# Side-chain replacements in a minibinder against FMN reductase

The target is FMN reductase from the PVC group.

Target sequence: MRIAVICCSLNPESRSAAMAEYLREPLSRAEIEVDWIDLRDHPLPMCDGSTVYGQPEVQAMGERVRAADGVILALPIYNYDANAAAKNLIELTGKPAWLNKTVSFICSAGGRGSFMSIMPMANSLMLDFRCVIVPRFVYADDSDFDDGELSSLIQERIAELAEETVRMTSALSQANAST

Starting binder: SDEELKREFRKPFKISMNWYKADLAKARAAGSSKGNDALIAFLELVLSRYGDFFREMFGEDPDTDN

The two are predicted to dock like this:
Amino acid sequence: MRIAVICCSLNPESRSAAMAEYLREPLSRAEIEVDWIDLRDHPLPMCDGSTVYGQPEVQAMGERVRAADGVILALPIYNYDANAAAKNLIELTGKPAWLNKTVSFICSAGGRGSFMSIMPMANSLMLDFRCVIVPRFVYADDSDFDDGELSSLIQERIAELAEETVRMTSALSQANAST
Amino acid sequence: SDEELKREFRKPFKISMNWYKADLAKARAAGSSKGNDALIAFLELVLSRYGDFFREMFGEDPDTDN
């Protein structure tokens, strides 16, 4: 079983990528493969709805998503929504990559807000691709960091998200293998 | 507000839960097999977790259509 962790921020000082590093220990306790993907290392073109899908970097990314049984998206919230790079990733890779995927979210924001800001993307994945959204949303703002260290409460929520992602992905993978 | 935002997303969760409920009913009607039992187990897990989330976030039973 394979889980992809995709860091979708393009910011060199990404807080969501820093939060995703706290997945390493809980995921290492599971007997699974983890594919670590940072979009800063994998430049993607802007989706044009046309010929861009044929580009090698788009096809390569699509295959990494398709090969995962579950995906953890680590991303910043911009304008009460997922950042543009995360949306573009989904547009470029589409149904072949995302159909029936288990998906969970680790979100960062610069100020006070709500994890419900990820729901437009979660809704699109649920309704368009029948993704199984893990209903454990991790959300951190500036107040959850002290001297660059993430609070122990959020670290615990990341561990719980990792465990639930593995549980739900395993169950879906078994159901898919049997059909 | 957070409460207004929560209420805006109540409906998508109900739509997804209704799809899984329909899939579960169909799977149960199809009879027992290794593959079908795995599908039932998955659908029961998802509906359990979504039900818990719905009650936690919205303070109501997802099966109520009042």
């Amino acid at each position: 079983m394979r889980i992809a962790v995709i860091c979708c921020s393009l910011n060199p000082e990404s807080r969501s990528a820093a939060m995703a590093e706290y997945l390493r220990e809980p995921l290492s306790r599971a007997e699974i493969e983890v594919d670590w993907i940072d979009l800063r290392d994998h430049p993607l073109p802007m989706c044009d709805g046309s010929t861009v899908y044929g580009q090698p970097e788009v096809q390569a990314m699509g295959e990494r998503v398709r090969a995962a049984d579950g995906v953890i998206l680590a991303l910043p919230i911009y304008n009460y929504d997922a950042n543009a790079a995360a949306k573009n990733l989904i547009e470029l890779t589409g149904k072949p990559a995302w159909l029936n995927k288990t998906v969970s979210f680790i979100c960062s924001a610069g100020g006070r807000g709500s994890f419900m800001s990820i729901m437009p993307m979660a809704n699109s994945l649920m309704l368009d691709f029948r993704c199984v959204i893990v209903p454990r949303f991790v959300y951190a703002d500036d107040s959850d960091f002290d001297d660059g260290e993430l609070s122990s409460l959020i670290q615990e929520r990341i561990a719980e998200l990792a465990e639930e992602t593995v549980r739900m992905t395993s169950a879906l993978s078994q159901a898919n293998a049997s059909t | 507000s957070d409460e207004e935002l929560k209420r805006e997303f109540r409906k998508p969760f109900k739509i997804s839960m209704n799809w899984y409920k329909a899939d579960l009913a169909k799977a149960r009607a199809a009879g027992s097999s290794k593959g079908n039992d795995a599908l039932i187990a998955f659908l029961e897990l998802v509906l359990s977790r979504y039900g818990d989330f719905f009650r936690e976030m919205f303070g109501e039973d997802p099966d109520t259509d009042n």

All structures and outcomes here are computed predictions, and none has been confirmed by experiment.

## Contacts along both helices

Problem 1. Make a call on L5I in the binder: keep, cut or indifferent?

Solution. Indifferent; predicted binding is flat. Leu5, in the binder's first helix, rests against target Met116, and isoleucine supplies the same hydrophobic contact. The parent, meaning the best design so far, remains the starting sequence.

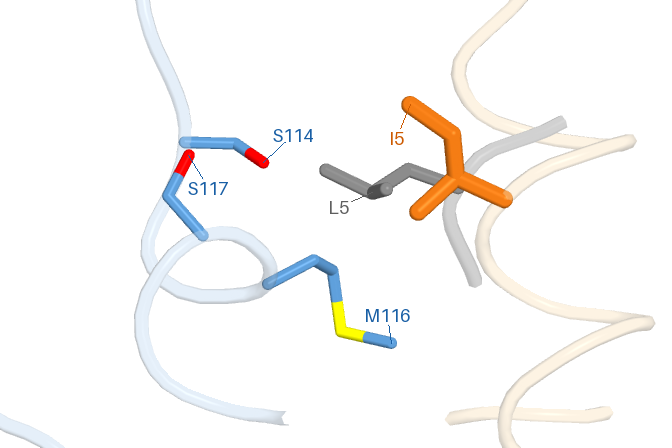
L5I beside target Ser114, Met116 and Ser117, with the old side chain gray, the new one orange and target residues blue. These views use one predicted model apiece and draw its polar contacts as dashes; only those that persist from model to model count as bonds in the text.

Problem 2. Should W19D be considered a gain-of-binding variant?

Solution. No, the predicted effect is neutral. Trp19, further along the binder's first helix, lies against target Leu127 and Arg130. The short aspartate holds neither contact, and binder Asp23 loses its salt bridge to Arg130. The contacts do not explain why these losses cost so little. The parent keeps tryptophan.

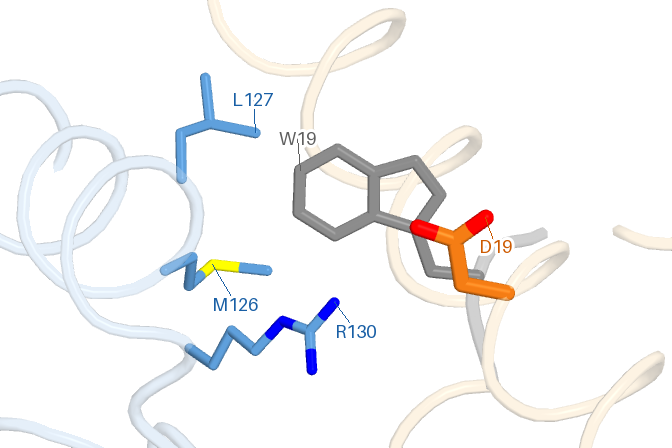
W19D with target Met126, Leu127 and Arg130.

Problem 3. Does R49A strengthen binding to the target?

Solution. No, modelled binding stays about the same. Arg49, on the binder's second helix, touches target Pro135 and forms a salt bridge with Glu164, but also sits near the target's positive Arg167. Alanine retains only the proline contact, and binder Asp23 again loses its salt bridge. Removing attraction and repulsion together may roughly cancel out. Arg49 stays.

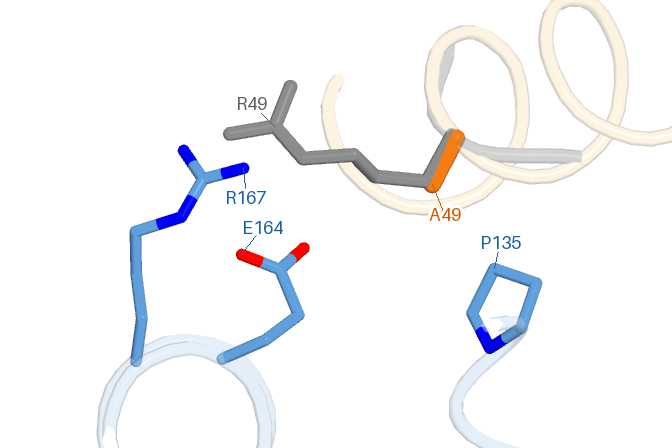
R49A with target Pro135, Glu164 and Arg167.

## The backbone contact at target Cys131 and the periphery

Problem 4. Will Y20E let the binder engage the target more strongly?

Solution. No, it is predicted to engage far less strongly. Tyr20, in the binder's first helix, hydrogen-bonds to the backbone of target Cys131. With glutamate, the binder cannot be placed reliably. A shorter, charged side chain probably cannot reproduce the reach of the ring and its hydroxyl. The replacement is dropped.

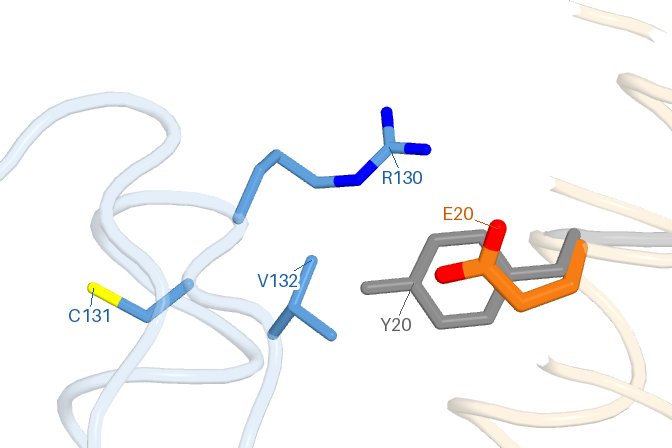
Y20E laid onto the parent's pose, with target Arg130, Cys131 and Val132.

Problem 5. Can you tell whether E60D damages the interface?

Solution. Binding is expected to hold. Binder position 60 lies in a loop, where neither acid makes a lasting target contact, so shortening the side chain while keeping its charge plausibly matters little. Elsewhere, binder Pro12 picks up target Leu127 and binder Arg49 leaves target Pro135. The parent is unchanged.

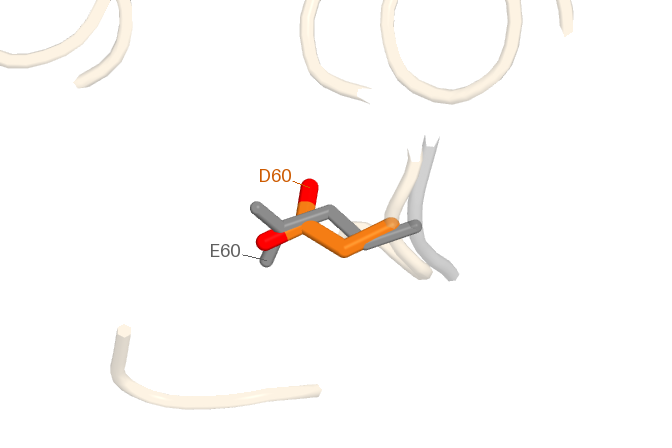
E60D, with no target residue near enough to be drawn.

Problem 6. What does Y20I do to binding?

Solution. It weakens predicted binding, and no dependable bound arrangement emerges. Isoleucine is hydrophobic, but its side chain cannot make the tyrosine's hydrogen bond to target Cys131. Since both a charged and a nonpolar replacement fare worse, the position seems to need something particular to tyrosine, which is retained.

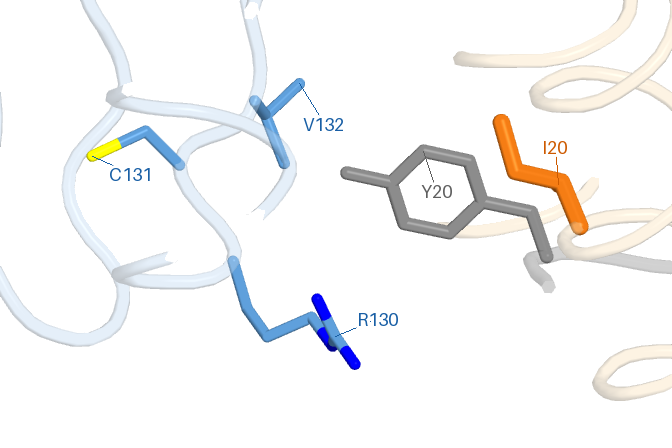
Y20I with target Arg130, Cys131 and Val132.

Problem 7. Keep, cut or indifferent: what is the call on G35H?

Solution. Indifferent; computed binding is level. Gly35, in the binder's second helix, only grazes target Ser178. Histidine reaches target Ser178 and Thr179 and hydrogen-bonds to the backbone of Ala175, which binder Ala38 now touches too. These additions lie at the edge of the site, where competition with water may limit their value. Glycine stays.

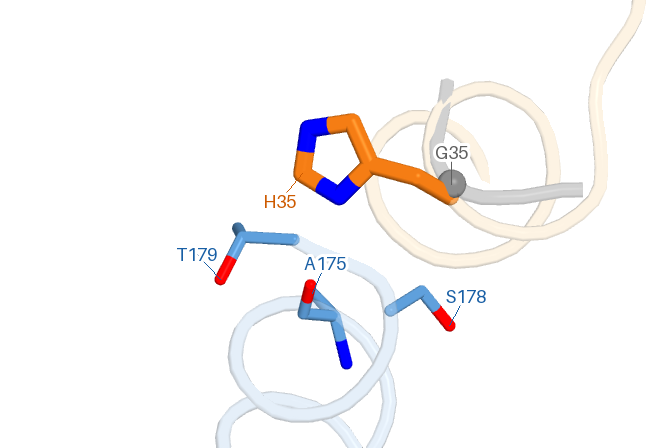
G35H with target Ala175, Ser178 and Thr179.

## The methionine-rich surface and the adjoining loop

Problem 8. Does F9T count as a gain-of-binding variant?

Solution. Yes, it gains predicted binding. Phe9, in the binder's first helix, covers target Met116, Met119 and Pro120. Threonine keeps both methionine contacts, while binder Leu5 takes over Pro120 and binder Pro12 reaches target Leu127. The smaller side chain may let the helix settle more comfortably against the target. F9T joins the parent.

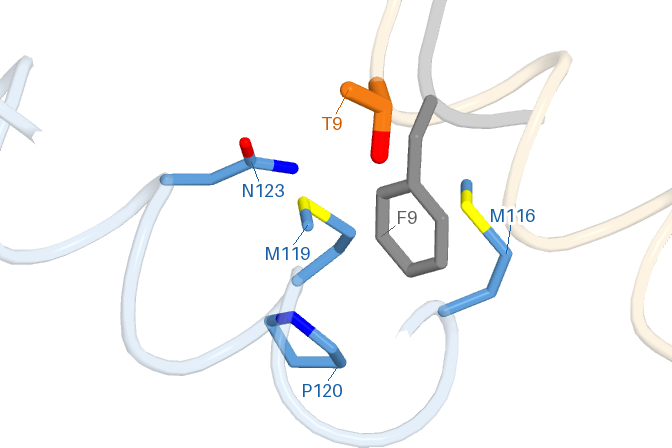
F9T with target Met116, Met119, Pro120 and Asn123.

Problem 9. Does Y50F strengthen the binder's hold on the target?

Solution. No, predicted binding gets much weaker. Tyr50, in the binder's second helix, lies against target Ile133 and Pro135 and hydrogen-bonds to the Ile133 backbone. Phenylalanine lacks only the hydroxyl, yet the binder's placement becomes uncertain. This step points to that hydrogen bond as an anchor, and tyrosine stays.

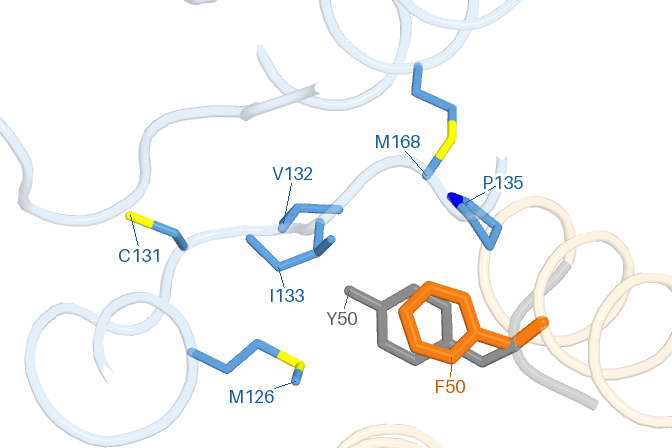
Y50F with target Met126, Cys131, Val132, Ile133, Pro135 and Met168.

Problem 10. Will S16F make the binder engage more strongly?

Solution. No, less strongly in the prediction. Ser16, in the binder's first helix, just brushes target Met126, whereas phenylalanine presses on both Met126 and Asn123. However, binder Pro12 and Ile15 lose target Leu127, and binder Asp2 loses a hydrogen bond to target Ser114. The ring appears to gain its contacts by displacing the rest of the helix, and it is not kept.

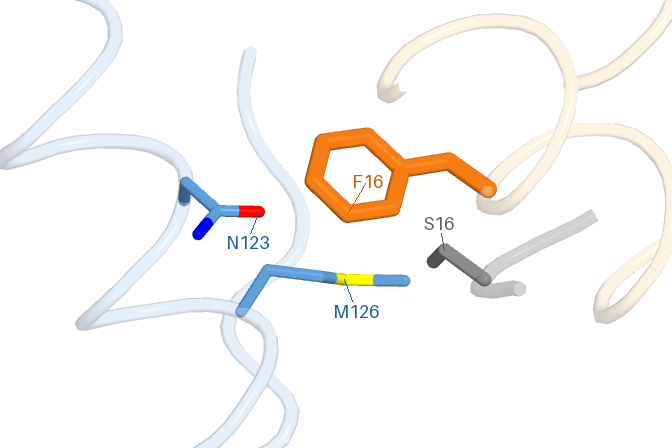
S16F with target Asn123 and Met126.

Problem 11. Would you say that S16D damages the interface?

Solution. Yes, binding is expected to suffer badly. The variant has no trustworthy bound structure from which to read contacts. Serine sits beside the target's hydrophobic Met126, so a likely cause is the cost of stripping water from a carboxylate there. The parent keeps Ser16.

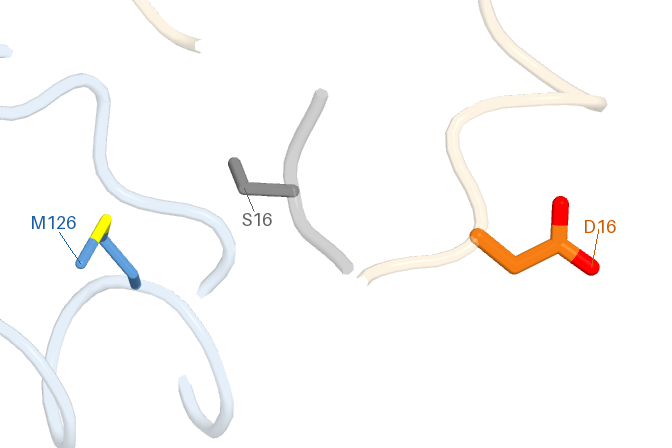
S16D superimposed on the parent's pose, with target Met126.

## The start of the first helix

Problem 12. What effect does L5K have on binding?

Solution. It strengthens modelled binding. In the parent, Leu5 contacts target Met116 and Pro120. Lysine runs along target Tyr80, Met116 and Ser117 and hydrogen-bonds to the Tyr80 backbone, while binder Phe13 regains target Met119. Lysine's hydrocarbon stem can stand in for leucine, and its amine probably adds a polar attachment that neither leucine nor isoleucine offers. L5K is carried forward with F9T.

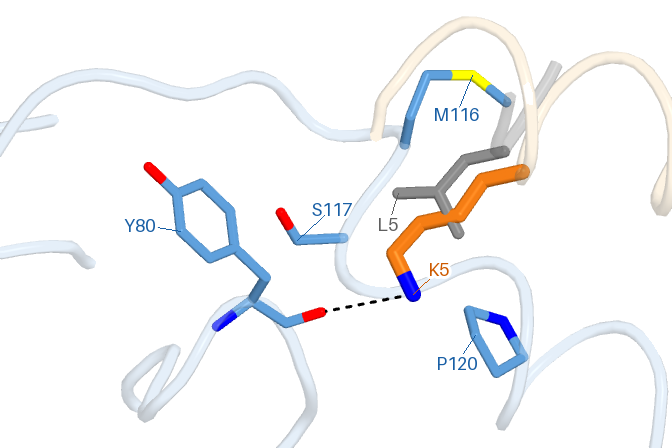
L5K with target Tyr80, Met116, Ser117 and Pro120.

Problem 13. Give a call on E8K: keep, cut or indifferent?

Solution. Cut; predicted binding worsens sharply. Glutamate and lysine at binder position 8 both merely skim target Asn123, so direct contacts do not explain the loss. Binder Arg49 does end up near the like-charged target Arg136. The charge reversal may upset longer-range electrostatics or the binder's own helix, but this is conjecture.

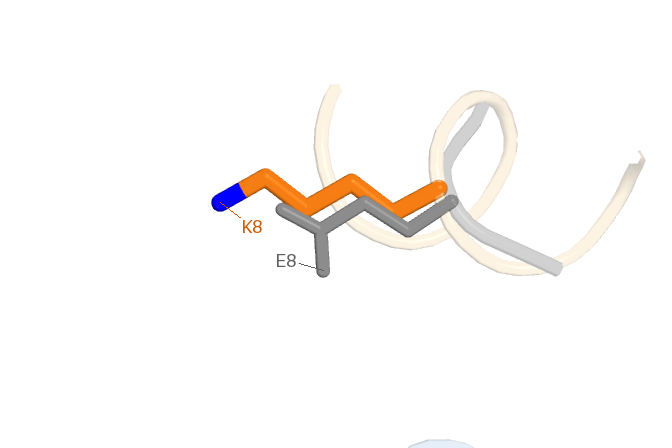
E8K, with no target residue within drawing range.

## Packing around target Leu127 and Met168

Problem 14. Should W19E be classed as a gain-of-binding variant?

Solution. No, it loses a great deal of predicted binding and is discarded. Binder Trp19 covers target Leu127 and Arg130, and with glutamate no convincing complex is found. Lost packing alone cannot be the reason, because aspartate is tolerated in step 2. The parent now carries L5K+F9T, so either that background or the acid's extra length could matter.

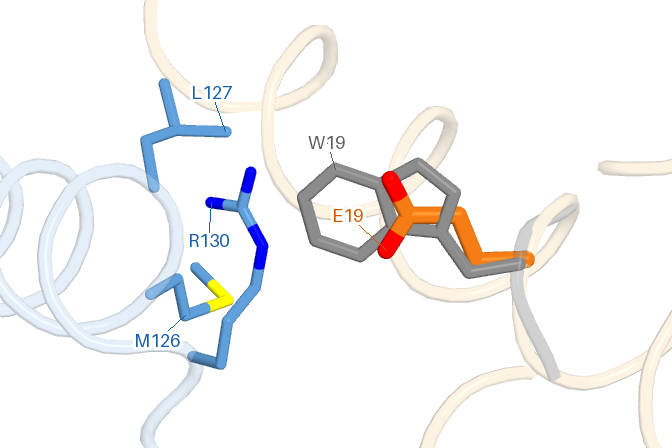
W19E with target Met126, Leu127 and Arg130.

Problem 15. Does V46W strengthen binding?

Solution. No, computed binding is far weaker. Val46, in the binder's second helix, fits against target Met168, while the tryptophan variant finds no well-defined position on the target. The large indole probably overfills a space suited to a compact hydrophobic side chain. Valine stays.

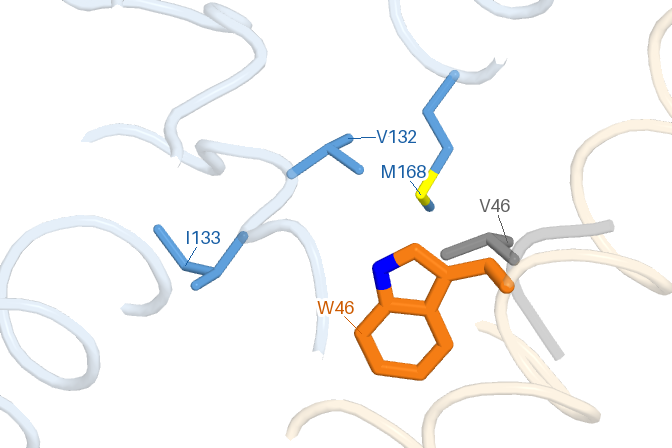
V46W with target Val132, Ile133 and Met168.

## The helix face opposite target Asn123

Problem 16. Will S16W let the binder grip the target more strongly?

Solution. No, the predicted grip is weaker. Binder Ser16 touches target Met126 in this parent. Tryptophan adds target Met119, Ala122, Asn123 and Ile133, with a hydrogen bond to Asn123, and nearby binder residues gain packing too. Yet binder Asp2 and Lys5 lose their hydrogen bonds to target Ser114 and Tyr80, respectively. As with phenylalanine, bulk here seems to dislodge the start of the helix. Serine is retained.

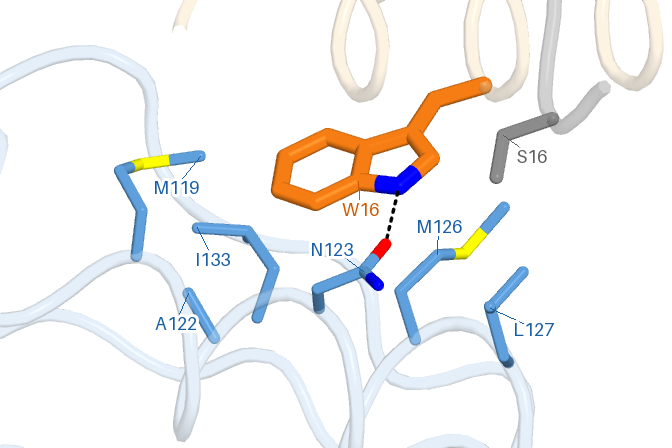
S16W with target Met119, Ala122, Asn123, Met126, Leu127 and Ile133.

Problem 17. Can you say whether T9W damages the interface?

Solution. Yes, modelled binding suffers greatly. In this parent, Thr9 hydrogen-bonds to target Asn123. Tryptophan trades that bond for packing against target Met116 and Met119, and the hydrogen bonds from binder Asp2 and Lys5 disappear again. Together with step 8, this suggests that an aromatic ring at position 9 keeps the helix from seating well. Threonine stays.

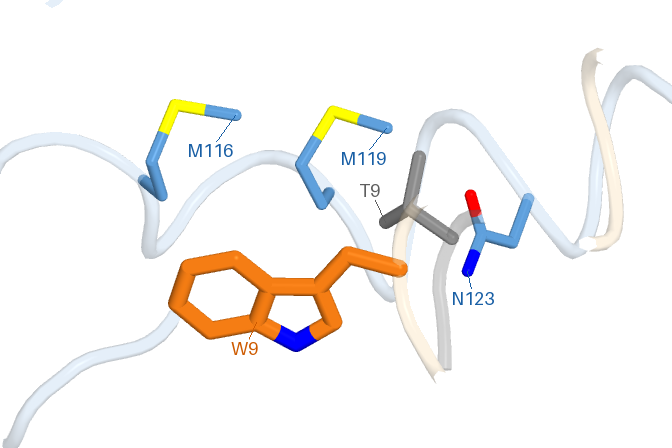
T9W with target Met116, Met119 and Asn123.

Problem 18. What does P12A do to binding?

Solution. It greatly strengthens predicted binding. Alanine touches target Asn123 and Leu127 just as proline does, and binder Lys5 and Phe13 actually shed some packing, so the contacts do not account for the gain. Proline lacks the backbone amide hydrogen that a helix uses for hydrogen bonding, and alanine may allow a more regular, stable first helix. P12A is kept.

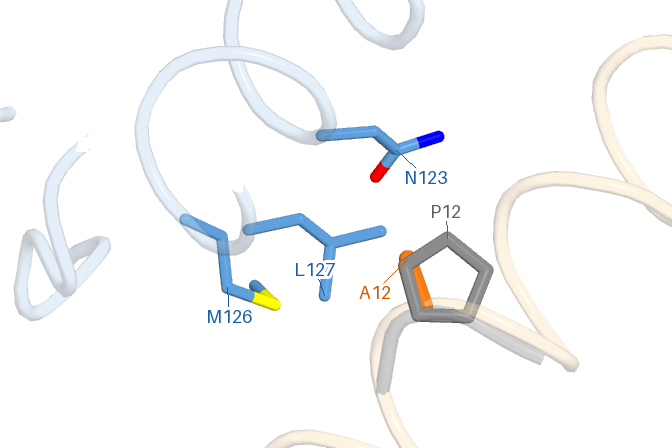
P12A with target Asn123, Met126 and Leu127.

## The whole interface

The best design is L5K+F9T+P12A, which is predicted to bind far better than the starting binder.

Final sequence: SDEEKKRETRKAFKISMNWYKADLAKARAAGSSKGNDALIAFLELVLSRYGDFFREMFGEDPDTDN

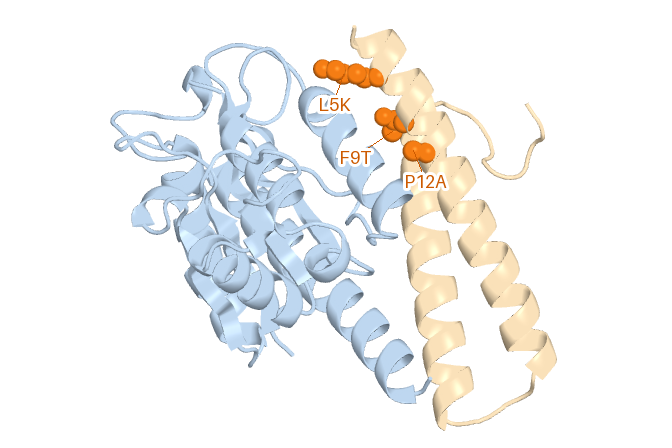
The final complex, with the target pale blue, the binder pale orange and the side chains that differ from the start shown as orange spheres.

On the binder's first helix, the predictions favor small, uncharged side chains facing the target stretch from Met119 to Leu127. Binder Thr9 hydrogen-bonds to target Asn123, Ala12 fits against target Asn123 and Leu127, and Ser16 meets target Met126. Position 5 suits a long side chain with a hydrogen-bond donor that reaches the backbone of target Tyr80. Binder Glu8, Trp19 and Tyr20 are best preserved, although the evidence for Trp19 is mixed and the other two show no steady target contact in the final model.

On the second helix, they favor Tyr50, with its hydroxyl bonded to the backbone of target Ile133, and a compact hydrophobic residue at position 46. Binder Phe42 and Leu45 cover the target helix from Arg167 to Ala175, and binder Phe53 and Met57 meet target Phe115, though no step tests these residues.

The predictions argue against aromatic bulk at binder positions 9, 16 and 46, proline at 12, aspartate at 16, lysine at 8, and the loss of tyrosine at 20 or 50. They favor side chains that let the whole helix sit well over those that collect many contacts of their own.